# Gripping an exposed strand and its arginine on an acyl-CoA thioesterase

An arginine at the mouth of an exposed strand is the most distinctive feature of this site. Its long, charged side chain lies beside a tryptophan and a proline, and next to it runs a strand edge of mostly small or greasy residues. The target is a bacterial acyl-CoA thioesterase, an enzyme that cuts the thioester bond of acyl-CoA molecules. The binder is a 73-residue minibinder. Nothing here was tested at the bench: the structures are computed, and every effect on binding is a model's prediction.

Target: MAVSEYRLRRRVQFYETDAAGIVHFSWFFRYMEEAEHALWREAGLSIHPPGAVIGWPRVAASFDFNRALRFEDEFEVRLRIADMTRRIIRYSCLLTKDEEQIATGTMTIACVRKGPTMRAIDIPDEIAKRLRADD

Starting design: MKEIEFETEDGVKVRARVERKGDNLSIYIELLNPIDEVPSSFLYLPVAGIDYDPKTDEFTYSAEEAAKYRFAN

Co-folded model of the target and the binder:
Amino acid sequence: MAVSEYRLRRRVQFYETDAAGIVHFSWFFRYMEEAEHALWREAGLSIHPPGAVIGWPRVAASFDFNRALRFEDEFEVRLRIADMTRRIIRYSCLLTKDEEQIATGTMTIACVRKGPTMRAIDIPDEIAKRLRADD
Amino acid sequence: MKEIEFETEDGVKVRARVERKGDNLSIYIELLNPIDEVPSSFLYLPVAGIDYDPKTDEFTYSAEEAAKYRFAN
């Protein structure tokens, strides 16, 4: 069955916070990465298997921040495949704490073949059939 | 809105934008090169190397900090 979303539950660790006790925004990209890799595992895939000739570079990402996260906050990262083209996967991401919106994000990855330079290629059918855009 | 464009040591061109509306902050980071023009040695968005200080409204980039987290697959 094709996978379109993943919900990751996390608790803020001390090393994720700065001197003001707030999670630095760069950590939100790490949370999104963790959720992406978990989404792929849920689909029975590995995004970076050993010896792979296909890569998935991240070519764009964004976050809109509404509320801070602090040490010991429990939050959810909801990652959804917003769109799939022949060569591109676009995600949307929603972080919530106690049903309050913390942040929203986006991330774009491209399917490439590795060589002297990267070469954009179509997503292999074996991968495409296990993932789907979420409506 | 603050915007910076920079080039990594590998020749990857990146644009980062920050917008602040009241208490809300928006950050957007994108690769400017067409993917076919990027060497395969390594490609990542340098999210850890970008810092925005809301007190000073200053937007900076550090290649040393960027290398600490390679936002790539």

The arginine is target Arg58. In the starting model, binder residues Leu25, Ile27, Ile29 and Leu31 pair through their backbones with target Phe65, Phe63, Ala61 and Val59. A binder loop, residues 35 to 47, covers the ground from target Met118 to Arg58, and the binder's C-terminal helix leans on the target helix that carries Phe29, Arg30 and Glu33.

## The paired strand and the end of the helix

The first variant was Asn24→His + Leu25→Trp + Ile29→Lys + Val38→Glu. Asn24 only grazed target Phe65 and Asn66, while Leu25 paired with Phe65 and packed against it. Ile29 and Val38 made backbone hydrogen bonds to Ala61 and Met118. Once this variant is considered, binding is expected to decrease greatly relative to the starting design, which remained the current lead. The model found no trustworthy placement, so no new contacts can be read. Charge set against a largely nonpolar surface, at 29 and 38, may have contributed.

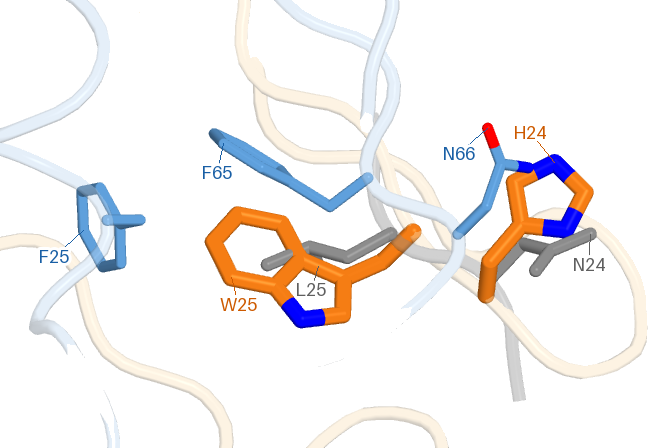
Leu25→Trp and Asn24→His near target Phe25, Phe65 and Asn66, with the old side chains gray, the new ones orange and the target blue. Dashes in these pictures mark polar contacts in a single prediction; the description keeps to bonds found in a majority of the models.

Next came Glu30→Lys + Leu31→Glu + Tyr52→Phe + Phe71→Leu. Glu30 packed on target Ala60, Leu31 paired with and packed on Val59, and Tyr52 brushed Phe25. Phe71 lay across Phe29, Glu33, Arg58, Ala61 and Met107. With these substitutions, the binder appears in the model to bind far less tightly, and the lead was unchanged. Glu31 kept its contacts and Phe52 packed on Phe25, but Lys30 made only marginal contact and Leu71 kept only Glu33. Losing the broad aromatic face at 71 is one plausible reason among four changes.

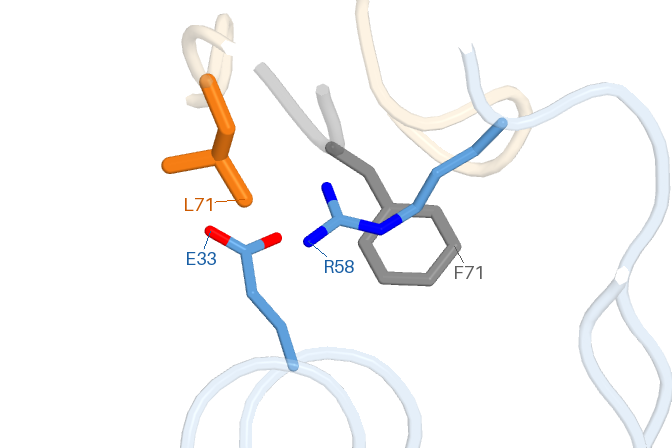
Phe71→Leu near target Glu33 and Arg58, with the old binder laid onto the new pose.

The following variant was Glu30→Phe + Tyr52→Phe + Phe71→Ala + Asn73→Ser. Asn73 had hydrogen-bonded to target Glu36, His37, Arg58 and the backbone of Trp56, and packed on Ile47 and Trp56; the other three positions were as before. If these changes are engineered in, the target is predicted to find the binder a looser partner, so the lead held. Phe30 made only light contact and Phe52 packed on Phe25, while Ala71 and Ser73 held nothing steadily. Both are shorter than what they replaced, which probably cost them their reach.

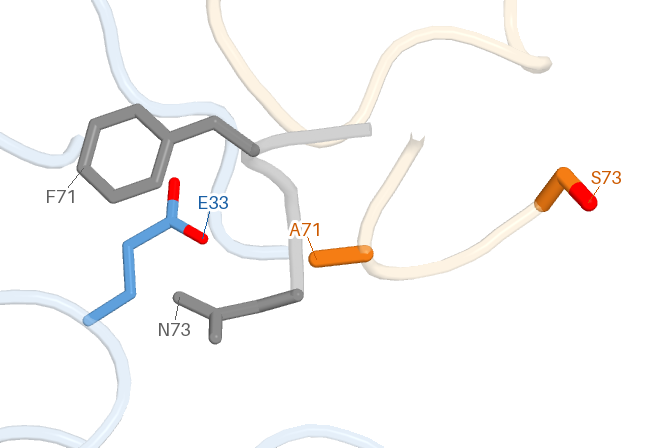
Asn73→Ser and Phe71→Ala near target Glu33, with the old binder laid onto the new pose.

Ile50→Val + Asp51→Gly + Phe71→Tyr followed. Ile50 skimmed target His24 and Phe25, Asp51 hydrogen-bonded to His24, and Phe71 had the broad contacts already described. Binding was evaluated computationally for this variant, and the substitutions were predicted to hurt it badly; the lead stayed put. Val50 still grazed Phe25, but Gly51 and Tyr71 made no lasting contact. Glycine has no side chain with which to replace the aspartate's hydrogen bond, a likely part of the loss.

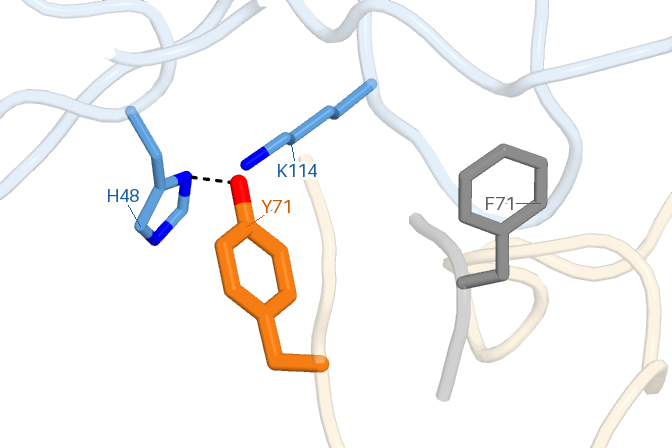
Phe71→Tyr near target His48 and Lys114, with the old binder laid onto the new pose.

Asn24→Leu + Leu31→Trp + Leu45→Val + Asn73→Gln was tried next. Leu45 packed on target Arg58, Val59 and Ala60; Asn24, Leu31 and Asn73 had their starting contacts. Binding is expected to decrease greatly relative to the current lead, which was kept. Leu24 packed on Asp64, and Trp31 added Pro57 while keeping Val59. Val45 lost its steady contacts, and Gln73 had only glancing ones. The shorter valine may no longer fill the space beside Arg58, though the variant doesn't isolate it.

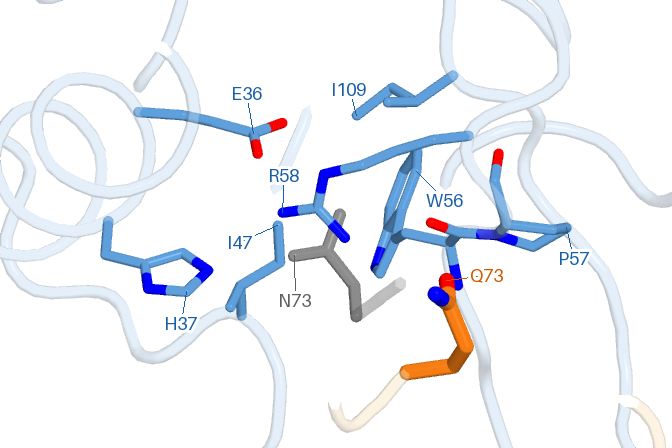
Asn73→Gln near target Glu36, His37, Ile47, Trp56, Pro57, Arg58 and Ile109.

## The loop beside Arg58

Attention moved to Ser40→Pro + Phe42→Tyr + Tyr44→Glu + Ala72→Leu. Ser40 hydrogen-bonded to the backbone of target Gly115 and paired with Pro116, and Ala72 made a backbone hydrogen bond to Arg58. Phe42 and Tyr44 had no steady partner. With these substitutions, the binder appears in the model to bind more tightly, and all four were carried forward as the new lead. Tyr42 packed on Pro57 and hydrogen-bonded to the backbone of Arg58, while Glu44 formed a salt bridge with Arg58 despite sitting near the like-charged Glu33. Pro40 made only light contact and Leu72 none. The opposite charges of Glu44 and Arg58 offer a plausible reason, but the four changes were not separated.

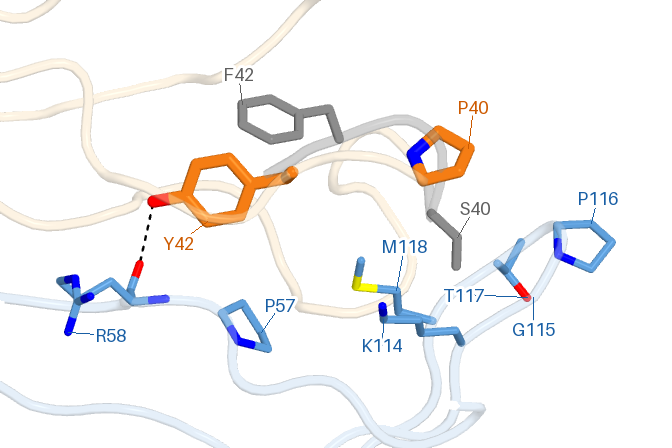
Ser40→Pro and Phe42→Tyr near target Pro57, Arg58, Lys114, Gly115, Pro116, Thr117 and Met118.

On that lead came Ile35→Met + Leu43→Ile + Val47→Leu + Asp51→Lys. Ile35 packed on target Val112, Met118 and Arg119; Leu43 packed on His48 and paired with Arg58; Val47 packed on Ser26 and Phe29; Asp51 still bonded to His24. If these are engineered in, the target is predicted to find the binder a much looser partner, so the lead stood. The whole pose shifted: Met35 moved to Val59, Ile43 to Met118, and Leu47 to Phe29 and Ala61, while Lys51 only skimmed Phe25 and Ser26. Reversing the charge at 51 removed the bond to His24, but the shift obscures any single cause.

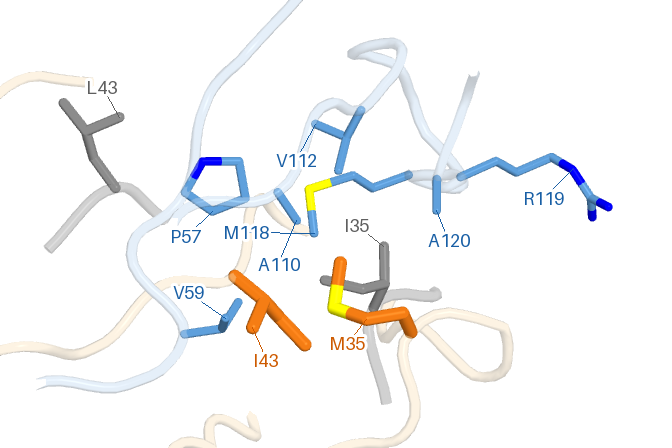
Ile35→Met and Leu43→Ile near target Pro57, Val59, Ala110, Val112, Met118, Arg119 and Ala120.

The next variant was Ile29→Asn + Leu43→Gln + Val47→Leu. In the lead, the binder's Ile29 packed on target Phe29 and Ala61 as well as pairing with Ala61; Leu43 and Val47 were as just described. Binding was evaluated by prediction, and these substitutions hurt it severely, leaving the lead in place. Asn29 and Gln43 kept their backbone pairings but lost their packing, and Leu47 kept only Phe29. A polar asparagine probably suits this greasy spot poorly.

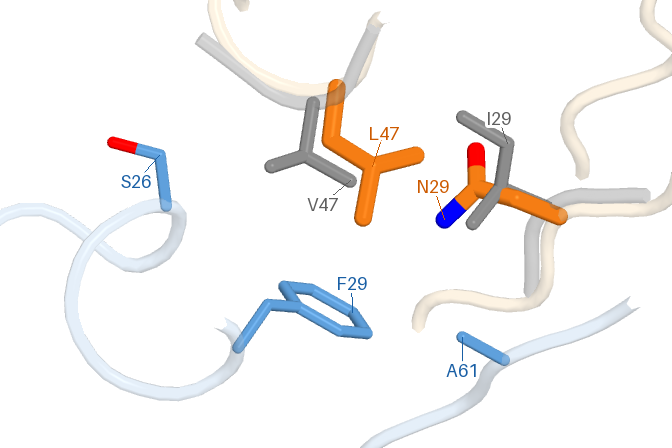
Ile29→Asn and Val47→Leu near target Ser26, Phe29 and Ala61.

Ile35→Val + Leu45→Tyr + Tyr52→Leu + Tyr69→Gln came after. Ile35 had its contacts around Met118, Leu45 packed on target Arg58 and Ala60, Tyr52 grazed Phe25, and Tyr69 packed on Arg30. Binding is expected to decrease relative to the current lead, which was retained. Tyr45 reached Phe29, Arg58, Ala61 and Met107, and Leu52 packed on Phe25. Val35, however, touched only Ala110, and Gln69 hardly met Arg30. Glutamine has no aromatic ring to lay against that arginine, which may explain part of the result.

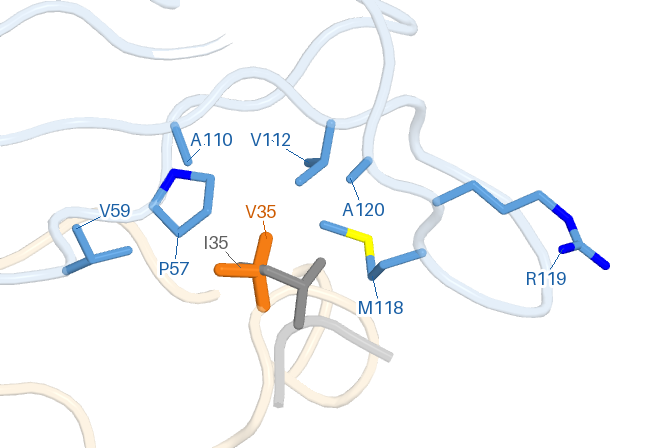
Ile35→Val near target Pro57, Val59, Ala110, Val112, Met118, Arg119 and Ala120.

## The strand edge and the Met118 corner

Tyr28→His + Glu30→Val + Tyr42→Glu + Ala48→His was next. Tyr28 packed on target Ser62 and Glu30 on Ala60; Tyr42 held Pro57 and the backbone of Arg58; Ala48 skimmed Ser26 and Arg30. With these substitutions, the binder appears in the model to bind far less tightly, and the lead did not change. His28 kept Ser62 and His48 packed on Arg30, but Val30 made only faint contact and Glu42 merely grazed Met118. Glutamate lacks the ring that tyrosine laid on Pro57, a likely contributor.

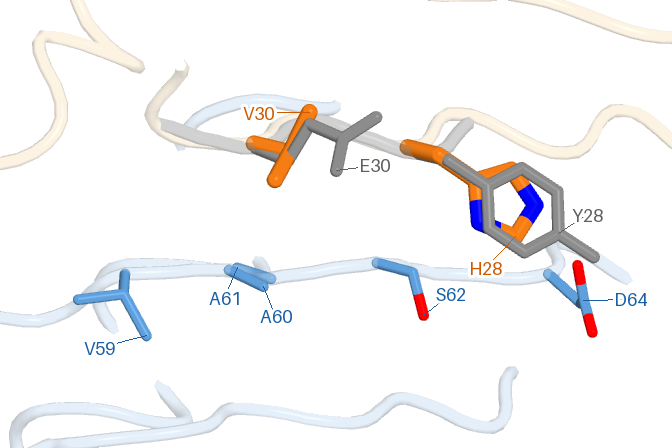
Tyr28→His and Glu30→Val near target Val59, Ala60, Ala61, Ser62 and Asp64.

Then came Leu25→Arg + Leu31→Tyr + Tyr52→Arg. Leu25 paired with and packed on target Phe65, Leu31 did the same with Val59, and Tyr52 lay near Phe25. If these are engineered in, the target is predicted to find the binder a much looser partner; the lead was kept. Arg25 retained the pairing but not the packing, Tyr31 added Arg58, and Arg52 packed on Phe25. A charged side chain is probably a poor substitute for leucine against Phe65.

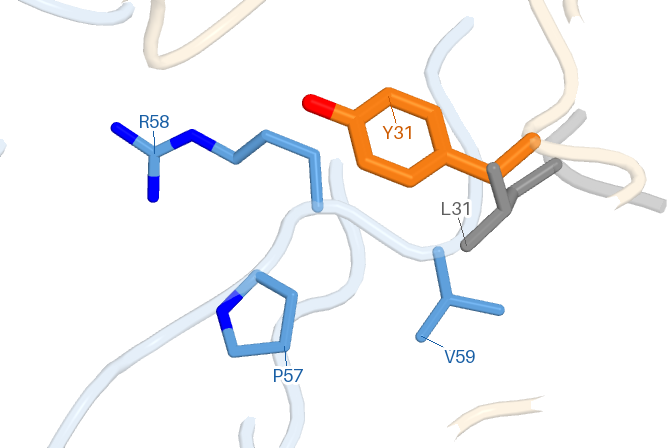
Leu31→Tyr near target Pro57, Arg58 and Val59.

Asn24→Val + Ile35→Leu + Pro39→Leu + Ile50→Leu followed. Asn24 and Pro39 made only slight contact, with target Phe65 and Asn66 and with Met118 respectively. Ile35 packed around Met118, and Ile50 on Phe25. Binding was evaluated by prediction, and the combination hurt it, so the lead remained. Val24 packed on Asp64, while Leu39 and Leu50 kept their predecessors' contacts. Leu35 left Val112, Met118 and Arg119 for Ala110. Leucine is as greasy as isoleucine, so its different shape may matter here.

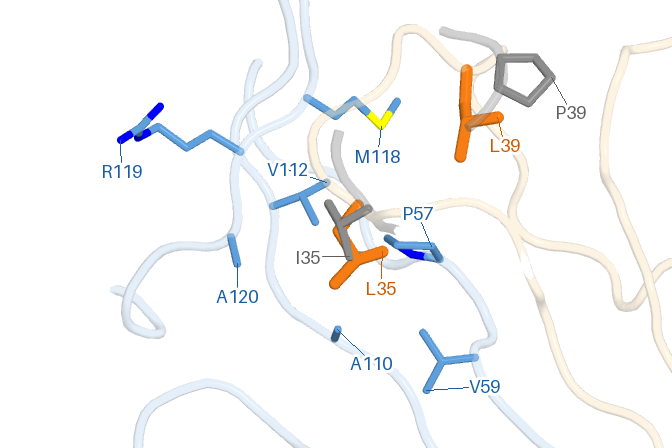
Ile35→Leu and Pro39→Leu near target Pro57, Val59, Ala110, Val112, Met118, Arg119 and Ala120.

The next variant combined Tyr28→Leu + Leu45→Phe + Val47→Leu + Tyr52→Asp. Tyr28 packed on target Ser62, Leu45 on Arg58 and Ala60, and Val47 on Ser26 and Phe29, with Tyr52 close to Phe25. Binding is expected to decrease greatly relative to the current lead, which stayed as it was. The model gave no dependable placement, so the contacts cannot explain the result or say which change mattered.

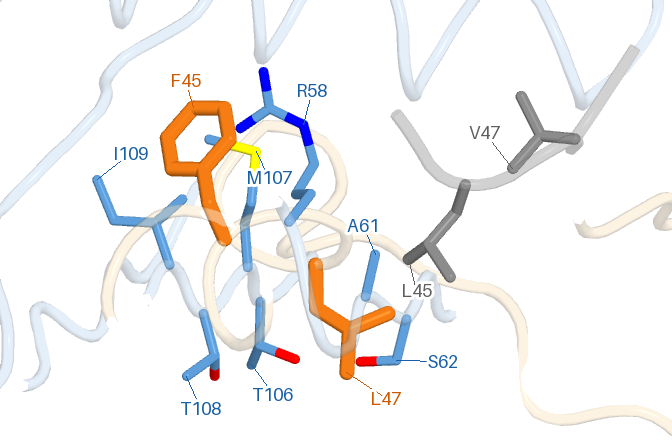
Leu45→Phe and Val47→Leu near target Arg58, Ala61, Ser62, Thr106, Met107, Thr108 and Ile109, with the variant laid onto the earlier design's pose.

## The helix face and the loop beneath it

Val38→Leu + Ile50→Leu + Tyr69→Trp was tried on the same lead. Val38 packed on target Met118, Ile50 on Phe25 and Tyr69 on Arg30. With these substitutions, the binder appears in the model to bind more tightly, and all three joined the new lead. Leu38 and Leu50 kept the same partners, while Trp69 packed on Ser26, Trp27 and Arg30. Tryptophan's larger aromatic surface is a plausible reason, though its effect was not isolated.

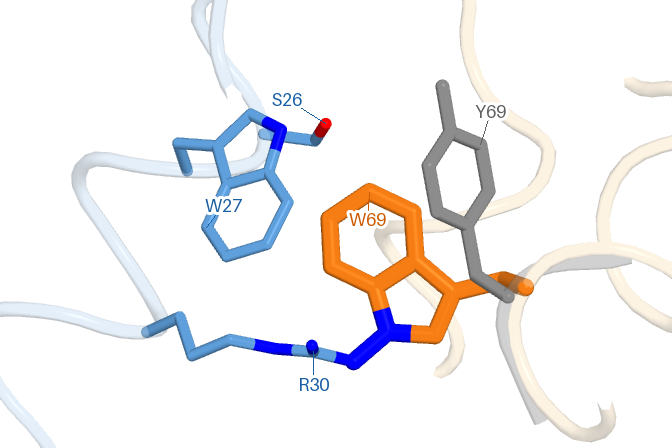
Tyr69→Trp near target Ser26, Trp27 and Arg30.

Next was Leu38→Ala + Leu45→Ile + Val47→Ile + Leu50→Glu. Leu38 packed on target Met118, Leu45 on Arg58, Val59, Ala60 and Ala61, Val47 on Phe29, and Leu50 on Phe25. If these are engineered in, the target is predicted to find the binder a much looser partner, and the lead was retained. Again no reliable pose emerged. Placing a charged glutamate where leucine met Phe25 may have contributed.

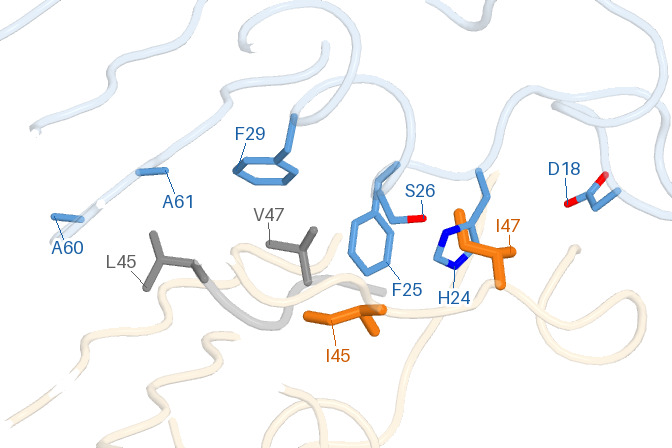
Leu45→Ile and Val47→Ile near target Asp18, His24, Phe25, Ser26, Phe29, Ala60 and Ala61, with the variant laid onto the earlier design's pose.

Leu25→Met + Leu43→Asn + Leu45→Val + Val47→Ile came last. Leu25 held target Phe65, Leu43 held His48 and Arg58, and Leu45 and Val47 had the contacts just given. Binding was evaluated by prediction, and these substitutions hurt it, so the lead stood. Met25 kept its contacts and Ile47 gained Ser26 and Arg30. Asn43 lost His48, Val45 lost Val59 and Ala60, and Glu44's salt bridge disappeared. The shorter valine probably covers less of the strand.

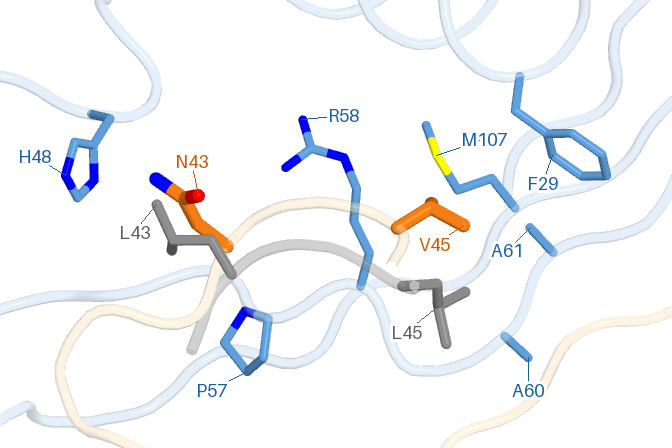
Leu45→Val and Leu43→Asn near target Phe29, His48, Pro57, Arg58, Ala60, Ala61 and Met107.

The best design overall is therefore the lead set by the Trp69 variant. It differs from the start by Val38→Leu, Ser40→Pro, Phe42→Tyr, Tyr44→Glu, Ile50→Leu, Tyr69→Trp and Ala72→Leu, and is predicted to bind better than the starting design.

Final design: MKEIEFETEDGVKVRARVERKGDNLSIYIELLNPIDELPPSYLELPVAGLDYDPKTDEFTYSAEEAAKWRFLN

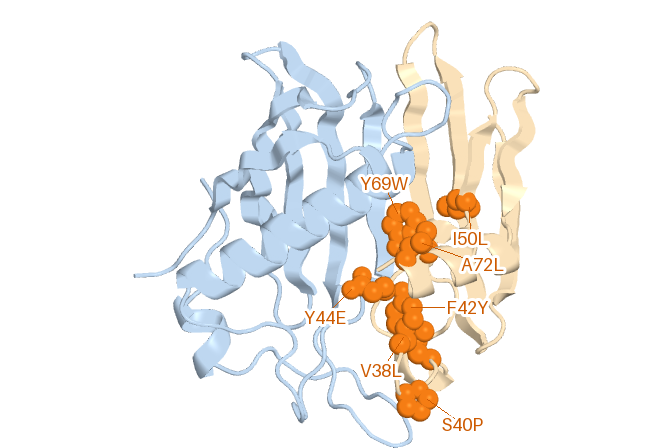
The whole final complex, with the target pale blue, the binder pale orange and the side chains that differ from the start shown as orange spheres.

## What this target wants from a binder

The predictions favor a binder strand that pairs with target Val59 to Phe65 and presents greasy side chains. Leu25 and Ile29 are the clearest cases: variants with a charged or polar residue at either position all fared far worse, though always alongside other changes.

Around Arg58, the favored arrangement is Tyr42 on Pro57, Glu44 paired with the arginine's charge, and leucine at 43 and 45. Every replacement tried at 43 or 45, even a greasy one, came in a losing combination. Ile35 suits the corner near Met118, where methionine, valine and leucine all lost its original contacts.

On the target's helix, a broad aromatic at 69 is favored against Arg30, with a greasy residue at 50 facing Phe25 and Asp51 kept for His24. Phe71 and Asn73 are also best left alone, since each variant that changed them was predicted to be worse. What to avoid is charge facing Phe25 or Phe65, loss of the acid at 51, and trimming of the side chains that cover the strand. Because the substitutions were always made in groups, these are preferences to test one at a time.